# Substitutions in a nanobody directed at bacterial S23 ribosomal protein

The target was a bacterial S23 ribosomal protein, with the sequence: MANFKELLVWQKSIDFVTEIYRITGSFPKDEMYGLVSQIRRASVSIPSNIAEGNSRRSKLDYLQFLKIARGSCAEVETQLIISKNLNYLNEENYKKLNEHIIEISKMLNGLINSLQ

The starting binder was a nanobody (VHH): QVQLQESGGGLVQAGGSLRLSCAASGRSISRYSMGWYRQAPGKEREFVATISSLGITYYADSVKGRFTISRDNAKNTVYLQMNSLKPEDTAVYYCAAKRGRVDYRRIPDGADAYWGQGTQVTVSS

Predicted structure:
Amino acid sequence: MANFKELLVWQKSIDFVTEIYRITGSFPKDEMYGLVSQIRRASVSIPSNIAEGNSRRSKLDYLQFLKIARGSCAEVETQLIISKNLNYLNEENYKKLNEHIIEISKMLNGLINSLQ
Amino acid sequence: QVQLQESGGGLVQAGGSLRLSCAASGRSISRYSMGWYRQAPGKEREFVATISSLGITYYADSVKGRFTISRDNAKNTVYLQMNSLKPEDTAVYYCAAKRGRVDYRRIPDGADAYWGQGTQVTVSS
Repeated sequence: MANFKELLVWQKSIDFVTEIYRITGSFPKDEMYGLVSQIRRASVSIPSNIAEGNSRRSKLDYLQFLKIARGSCAEVETQLIISKNLNYLNEENYKKLNEHIIEISKMLNGLINSLQ
Repeated sequence: QVQLQESGGGLVQAGGSLRLSCAASGRSISRYSMGWYRQAPGKEREFVATISSLGITYYADSVKGRFTISRDNAKNTVYLQMNSLKPEDTAVYYCAAKRGRVDYRRIPDGADAYWGQGTQVTVSS
């Protein structure tokens, strides 16, 4: 795994982060240091941990960072549900974002399983 | 380099519908955020709708529920379905493409923003 930028899961995670920043820009200003900050941090963690794990020499290290990235996917999924329940996201955009985070999580599971 | 060409504008009575198309050439739009913007005489260009590379849509409050943006990456084309048209919708409608946009309400600018020539939509009362 010499170049993490060639990994499809990393590329999809980057696109996802960009979209999280776009849609949370329309959330109430009172949430900037609350839910917005939290979901942006969790979403950035996904491609960051994929890249860091891929850059390590140890397969054990890579696996550990991939598991951290997968955990961040679950965190983002939860925060999207919260966002929908608070009416910050409409149903259509929620469903599409949810589909994307689930796809990323499944790709991470596949990669994790291939390394075990 | 992306080239954009709008079509589908015209004259329509209030309450009517139009479908605008934006055909892209030069490169695939699959990785681009695509949008529609409009400019009425004497007014600044304003945001109408965008659709991200992930298919997430955003609409101006004035058009929510009446307009629908969609994209067909296989045809390299973006659409704006405009229903329940009002005289206030009269404007030149522009298609735009940009990568990596965070604020969808801001008018795209800079070296990686691409614009069409516009298509006139006129809604008579």

Numbering is sequential along each chain, not by an antibody scheme. The site lay on target helices and was engaged mainly by the binder's second complementarity-determining region (CDR2). In this loop, Ser52 and Tyr58 hydrogen-bonded to target Glu19, while Leu54 and Ile56 packed against the same glutamate and its neighbors. Arg31 of CDR1 formed a salt bridge with target Asp15, and CDR3 reached target Arg22. All structures and binding outcomes here were computed, and none was measured in an assay.

## p.Leu54Trp and p.Arg101Thr

Binder Leu54 lay against target Asp15, Glu19 and His100, with a backbone hydrogen bond to the histidine, while the backbone of binder Arg101 bonded to target Arg22. With both substitutions, predicted association was strongly disfavored relative to the starting design. No reliable binding mode emerged. Tryptophan may have been too bulky, although either change could have been responsible.

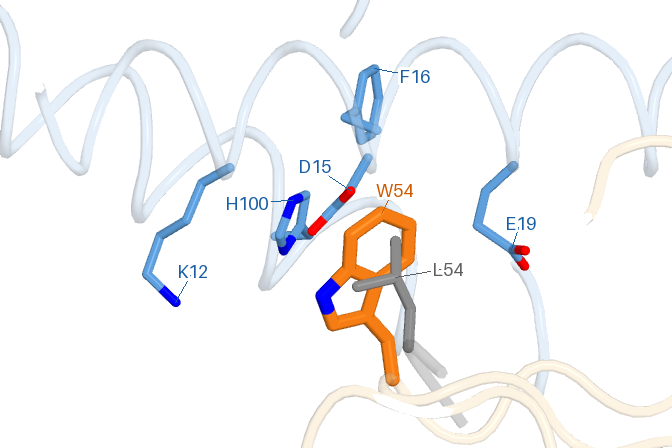
The p.Leu54Trp substitution (old side chain gray, new orange) beside target Asp15, Glu19 and His100 (blue). Here and below, any dashes link polar atoms that lie close in one sampled model; only those that persist from model to model count as bonds in the text.

## p.Ser33Asp

Ser33, in the binder's CDR1, only grazed target Arg22. When p.Ser33Asp was applied, predicted binding went up, and the variant became the running best. Aspartate formed a salt bridge with that arginine, suggesting that a complementary charge had made a marginal contact useful.

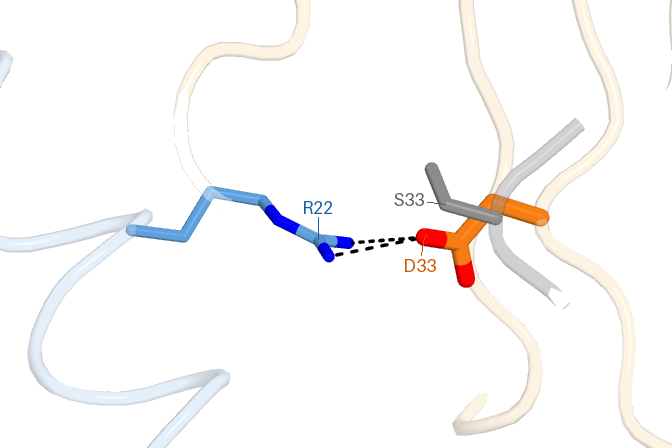
The p.Ser33Asp substitution beside target Arg22.

## p.Leu54Arg and p.Arg101Phe

Binder Leu54 still contacted target Asp15, Glu19 and His100, and binder Arg101 still bonded to target Arg22. Introduced together, the substitutions severely compromised predicted affinity. The binder could not be placed with confidence. Nearby acidic residues might seem to invite arginine at position 54, but any attraction was apparently insufficient in this pairing.

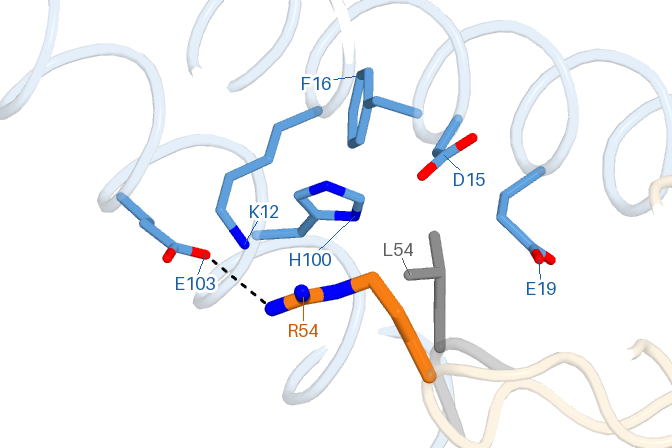
The p.Leu54Arg substitution among target Asp15, Glu19, His100 and Glu103.

## p.Ser52Asn and p.Ile56Ser

Binder Ser52 hydrogen-bonded to target Glu19, and binder Ile56 nestled among target Glu19, Asn93, Lys96 and Leu97. With asparagine and serine swapped in, the nanobody ended up a much weaker predicted binder. Its orientation was uncertain. Lengthening the hydrogen-bond donor, removing hydrophobic bulk, or both could explain the loss.

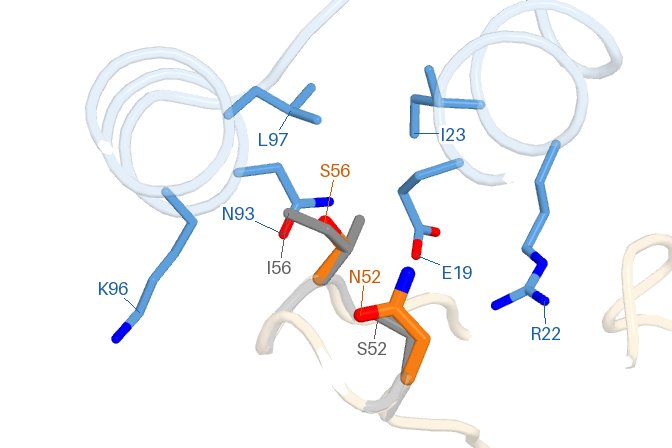
The p.Ser52Asn and p.Ile56Ser variant laid onto the earlier pose, with target Glu19, Asn93, Lys96 and Leu97.

## p.Tyr58Val

In the running best, Tyr58 hydrogen-bonded to target Glu19 and rested against target Arg22 and Ile23. Relative to that design, p.Tyr58Val was predicted to bind far worse. Valine only brushed target Ile23, against which binder Ile56 now packed. The short side chain presumably lacked both the ring's reach and its hydroxyl group.

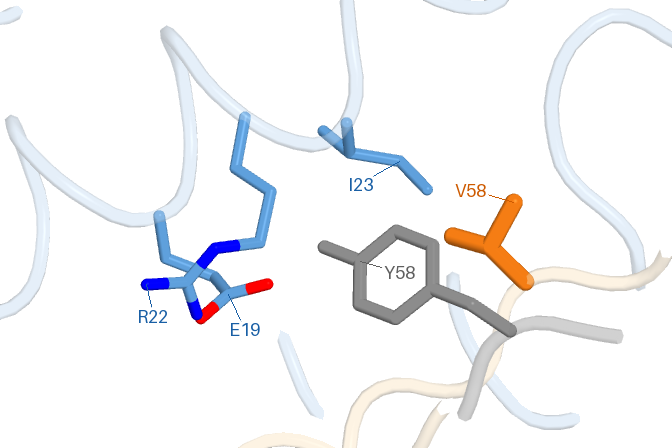
The p.Tyr58Val substitution with target Glu19, Arg22 and Ile23.

## p.Asp33Gln and p.Tyr58Met

Binder Asp33 paired with target Arg22, while binder Tyr58 contacted target Glu19, Arg22 and Ile23. The two substitutions were predicted to disfavor complex formation. Gln33 packed against the arginine and Met58 against the isoleucine, and binder Tyr104 gained contact with target Ser26. This packing probably could not replace the lost salt bridge and hydrogen bond.

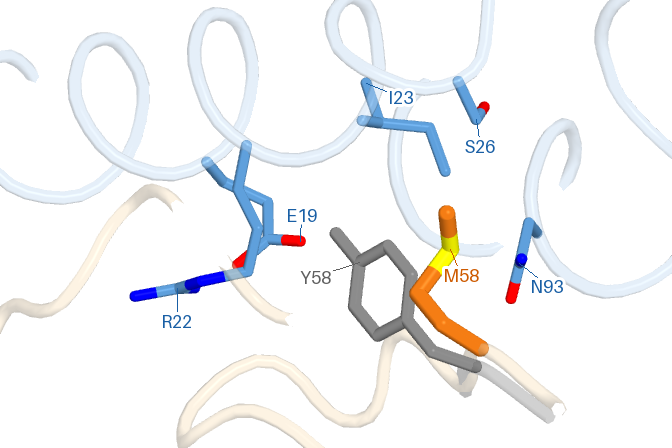
The p.Tyr58Met substitution near target Glu19, Arg22, Ile23 and Ser26.

## p.Gly55Thr and p.Tyr104Leu

In the running best, Gly55 of CDR2 lightly touched target Asn93 and Lys96, and Tyr104 of CDR3 leaned on target Arg22. For the binder carrying both substitutions, computed association was on par with the running best, which was retained. Thr55 packed against the lysine and Leu104 kept the arginine contact, suggesting tolerance at both positions, although opposing effects might have cancelled.

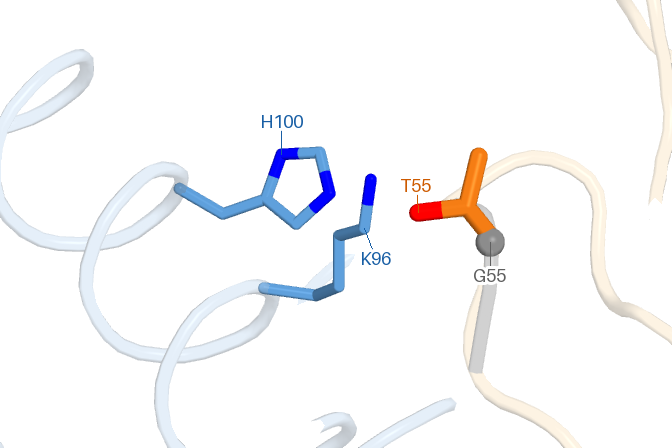
The p.Gly55Thr substitution beside target Lys96 and His100.

## p.Leu54Tyr

Here binder Leu54, seated against target Asp15, Glu19 and His100, was changed alone. With p.Leu54Tyr applied, predicted binding fell sharply. No dependable pose was found. A change at this position was therefore sufficient to disrupt the modelled complex, perhaps because a long, rigid ring could not fit where leucine had.

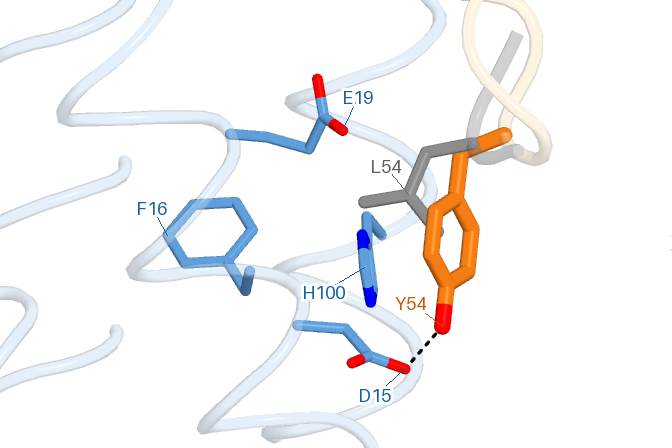
The p.Leu54Tyr substitution among target Asp15, Phe16, Glu19 and His100.

## p.Ser52Trp and p.Ile56Tyr

Binder Ser52 and Ile56 both met target Glu19, with the isoleucine also reaching target Asn93, Lys96 and Leu97. Introducing the two aromatic residues gave a greatly reduced computed affinity. The complex had no well-defined arrangement. Crowding around the glutamate was a plausible cause, but could not be assigned to either substitution alone.

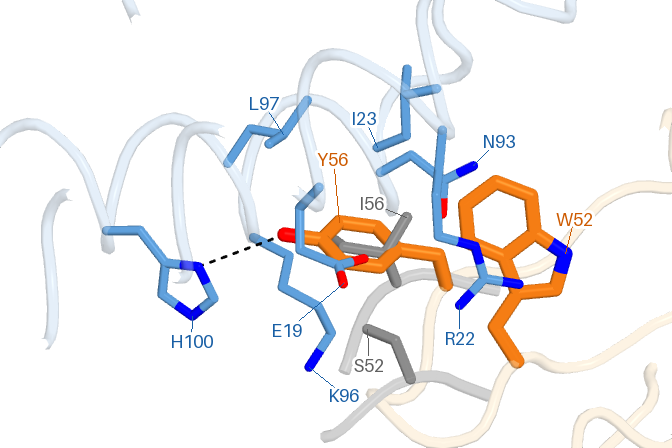
The p.Ser52Trp and p.Ile56Tyr substitutions with target Glu19, Asn93, Lys96 and Leu97.

## p.Tyr58Lys

Binder Tyr58 offered a hydrogen bond to target Glu19 and a packing surface to target Arg22 and Ile23. Swapping in lysine left a far weaker binder in the prediction, with no trustworthy placement. Although lysine could in principle pair with the glutamate, it lacks a flat ring and may have been repelled by the arginine.

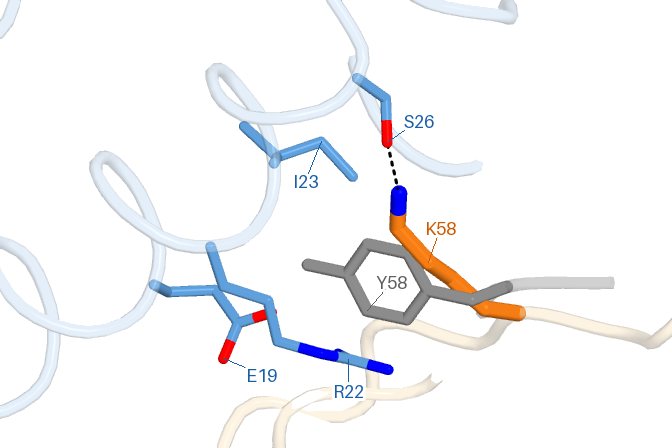
The p.Tyr58Lys substitution near target Glu19, Arg22 and Ile23.

## p.Asp33Glu

Binder Asp33 formed a salt bridge with target Arg22, and p.Asp33Glu preserved its charge while adding a methylene group. Relative to the running best, the variant was predicted to bind worse. Glutamate kept the bridge and packed against the arginine, but binder Thr57 lost a hydrogen bond to target Asn93. The extra length may have shifted the binder.

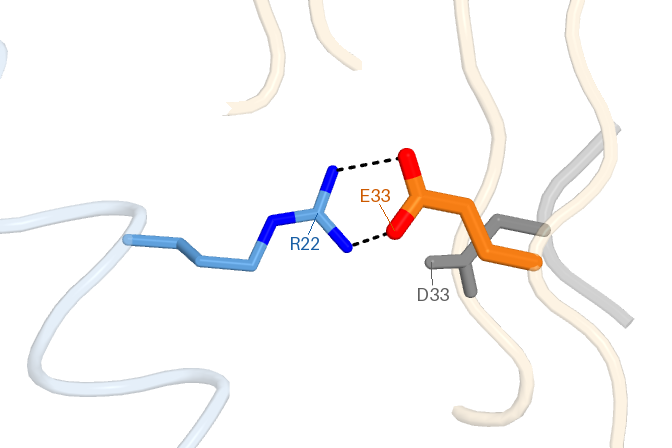
The p.Asp33Glu substitution beside target Arg22.

## p.Gly55Val and p.Lys98His

Binder Gly55 made only glancing contact with target Asn93 and Lys96, and binder Lys98, in CDR3, had no steady partner on the target. The pair was predicted to favor complex formation and was carried forward.

Val55 made a backbone hydrogen bond to target Lys96, whereas His98 remained without a steady contact. Elsewhere, binder Arg31 packed against target Gln11 and bonded to its backbone, binder Val102 met target Arg22, and binder Thr57 lost its hydrogen bonds to target Asn93. These scattered changes suggested that the loops had resettled, but neither substitution could be credited alone.

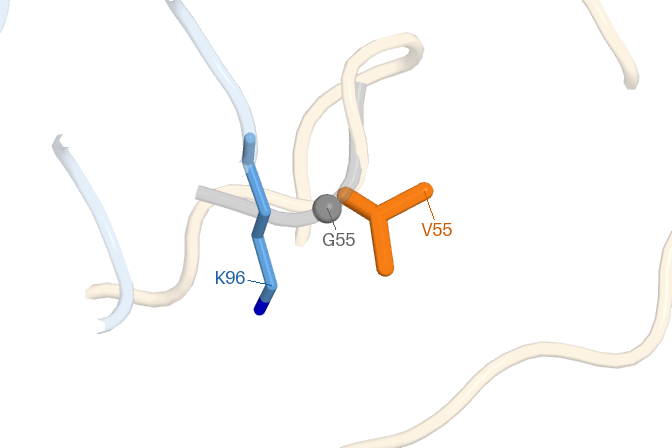
The p.Gly55Val substitution beside target Lys96.

## p.Thr57Leu and p.Arg101Gly

Binder Thr57, in CDR2, now lacked a stable target contact, and binder Arg101 held target Arg22 through a backbone hydrogen bond. With both substitutions, predicted association was favored, and this variant became the running best.

Leu57 packed against target Glu92 and made a backbone hydrogen bond to target Asn93, while Gly101 preserved the bond to target Arg22. Binder Arg31 released target Gln11, and binder Val55 lost its bond to target Lys96. The gain may have reflected the added packing, less positive charge near the target arginine, or both.

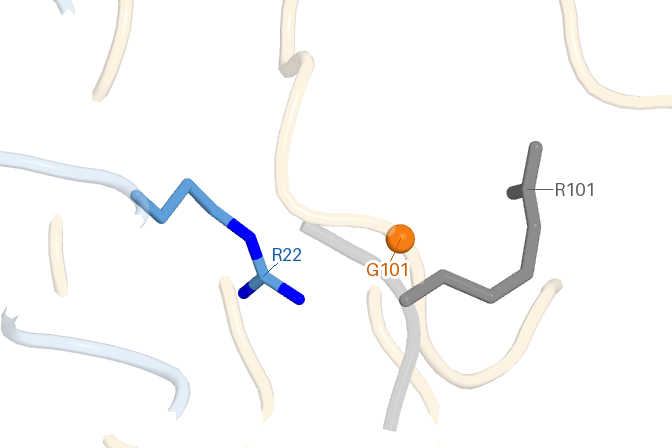
The p.Arg101Gly substitution beside target Arg22.

## p.Leu54Tyr and p.Tyr104Asn

Binder Leu54 remained against target Asp15, Glu19 and His100, and binder Tyr104 now covered target Arg22 and Ser26. When both were replaced, predicted binding dropped steeply. No convincing pose remained. The tyrosine substitution had been similarly damaging alone, so the effect of asparagine could not be judged.

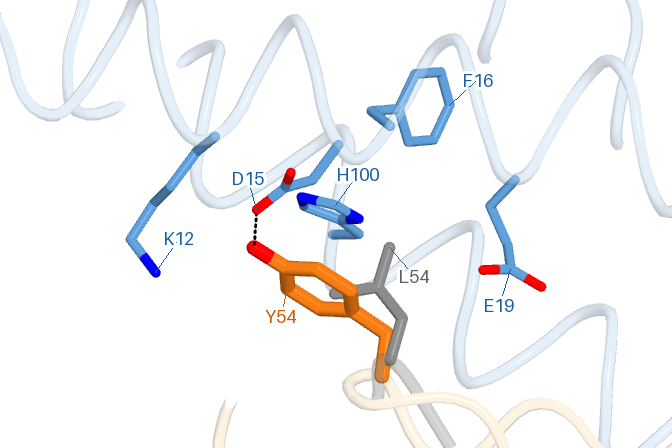
The p.Leu54Tyr substitution with target Lys12, Asp15, Glu19 and His100.

## p.Leu54Asp

This substitution replaced binder Leu54, the neighbor of target Asp15, Glu19 and His100, with a smaller, charged residue. Introduced alone, it severely compromised modelled affinity, and the binder had no assured position. Aspartate probably sacrificed nonpolar packing while bringing a negative charge close to two target carboxylates.

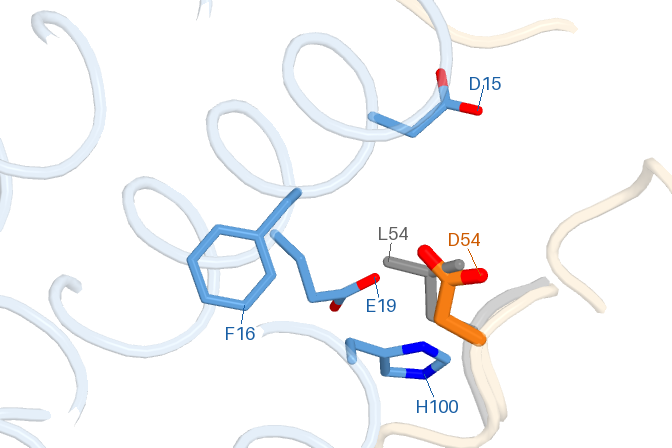
The p.Leu54Asp variant laid onto the earlier pose, with target Asp15, Glu19 and His100.

## p.Gly101Trp and p.Val102Glu

In CDR3, the backbone of binder Gly101 bonded to target Arg22, while binder Val102 skimmed target Thr18, Tyr21 and Arg22. With tryptophan and glutamate swapped in, the nanobody was expected to bind more weakly. Trp101 packed against target Thr18 but lacked the backbone bond, and Glu102 scarcely reached the arginine. Binder Arg31 also lost its salt bridge to target Asp15, so the polar losses plausibly outweighed the new packing.

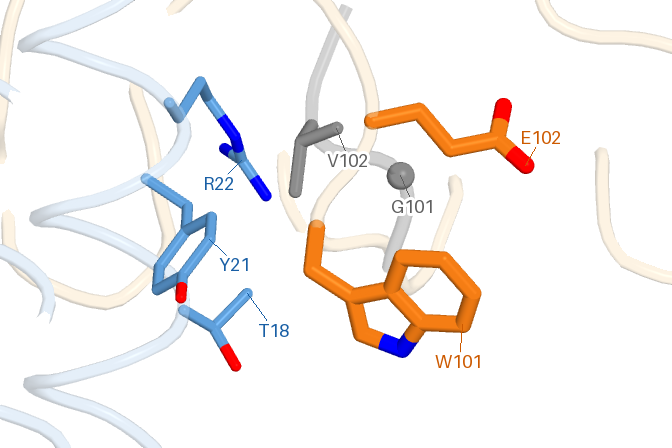
The p.Gly101Trp and p.Val102Glu substitutions with target Thr18, Tyr21 and Arg22.

## p.Tyr58Leu

Binder Tyr58 still bonded to target Glu19 and lay across target Arg22 and Ile23. Relative to the running best, p.Tyr58Leu was computed to bind much worse. Leucine retained both packing contacts but not the hydrogen bond, and the salt bridge between binder Arg31 and target Asp15 disappeared. Hydrophobic contact alone thus seemed inadequate here.

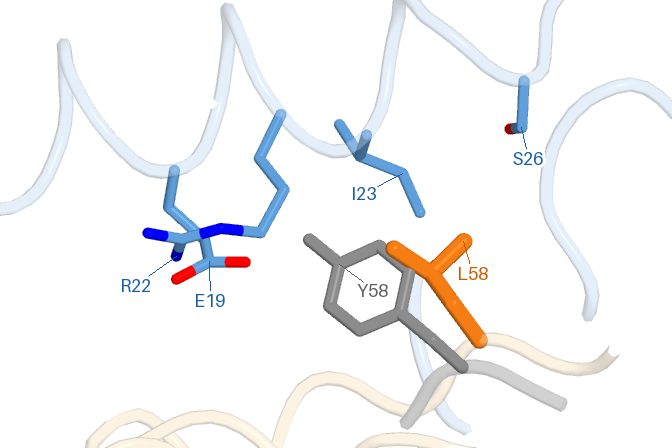
The p.Tyr58Leu substitution near target Glu19, Arg22 and Ile23.

## p.Ser52His and p.Ile56Lys

Binder Ser52 supplied a hydrogen bond to target Glu19, and binder Ile56 packed among target Glu19, Asn93, Lys96 and Leu97. The pair was predicted to disfavor complex formation strongly, leaving no credible binding geometry. Histidine may have been too large, or lysine's charge unsuited to a spot beside the target leucine.

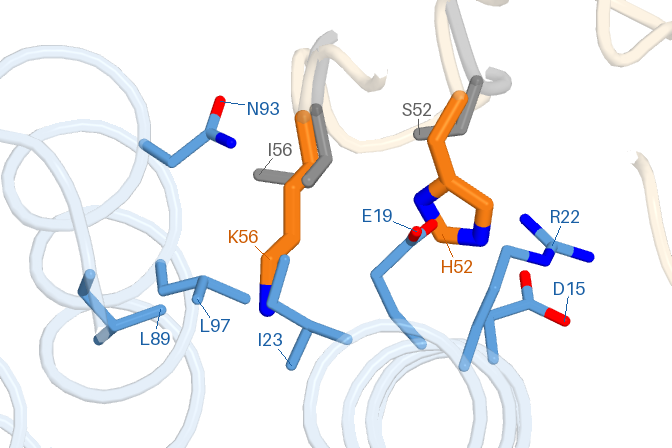
The p.Ser52His and p.Ile56Lys variant laid onto the earlier pose, with target Glu19, Ile23, Asn93 and Leu97.

## The final design and the preferences of the target

The best design overall carried p.Ser33Asp, p.Gly55Val, p.Thr57Leu, p.Lys98His and p.Arg101Gly. It was predicted to bind far better than the starting nanobody, through a confidently modelled interface.

Its sequence was: QVQLQESGGGLVQAGGSLRLSCAASGRSISRYDMGWYRQAPGKEREFVATISSLVILYYADSVKGRFTISRDNAKNTVYLQMNSLKPEDTAVYYCAAHRGGVDYRRIPDGADAYWGQGTQVTVSS

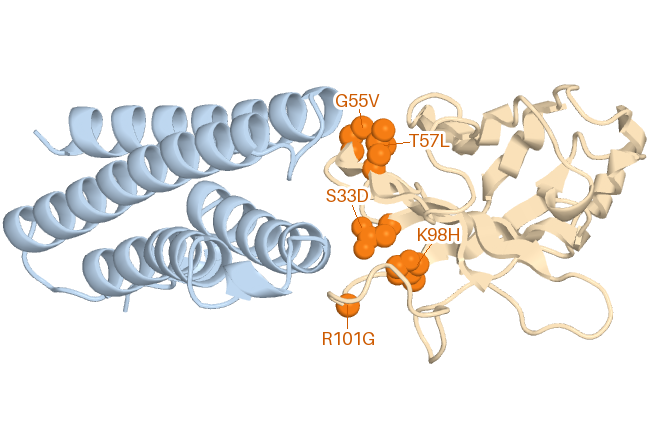
The final complex, with the target pale blue, the binder pale orange and side chains that differ from the start as orange spheres.

The predictions favored a CDR2 core built around target Glu19: a small hydroxyl side chain at binder position 52, branched aliphatic residues at 54 and 56, and tyrosine at 58 for both packing and hydrogen bonding. The evidence was clearest for Leu54 and Tyr58, since Ser52 and Ile56 were only changed together.

Around this core, they favored complementary charges, with binder Arg31 facing target Asp15 and the short binder Asp33 facing target Arg22. Binder Val55 and Leu57 added packing against target Lys96 and Glu92, while binder Gly101 and Tyr104 met target Arg22 through backbone bonding and packing, respectively. The retained changes at 55, 57, 98 and 101 were supported only in pairs.

The predictions argued against aromatic or charged residues at binder position 54, aliphatic residues or lysine at 58, a longer acid at 33, joint replacement of 52 and 56, and bulk at 101 combined with an acid at 102.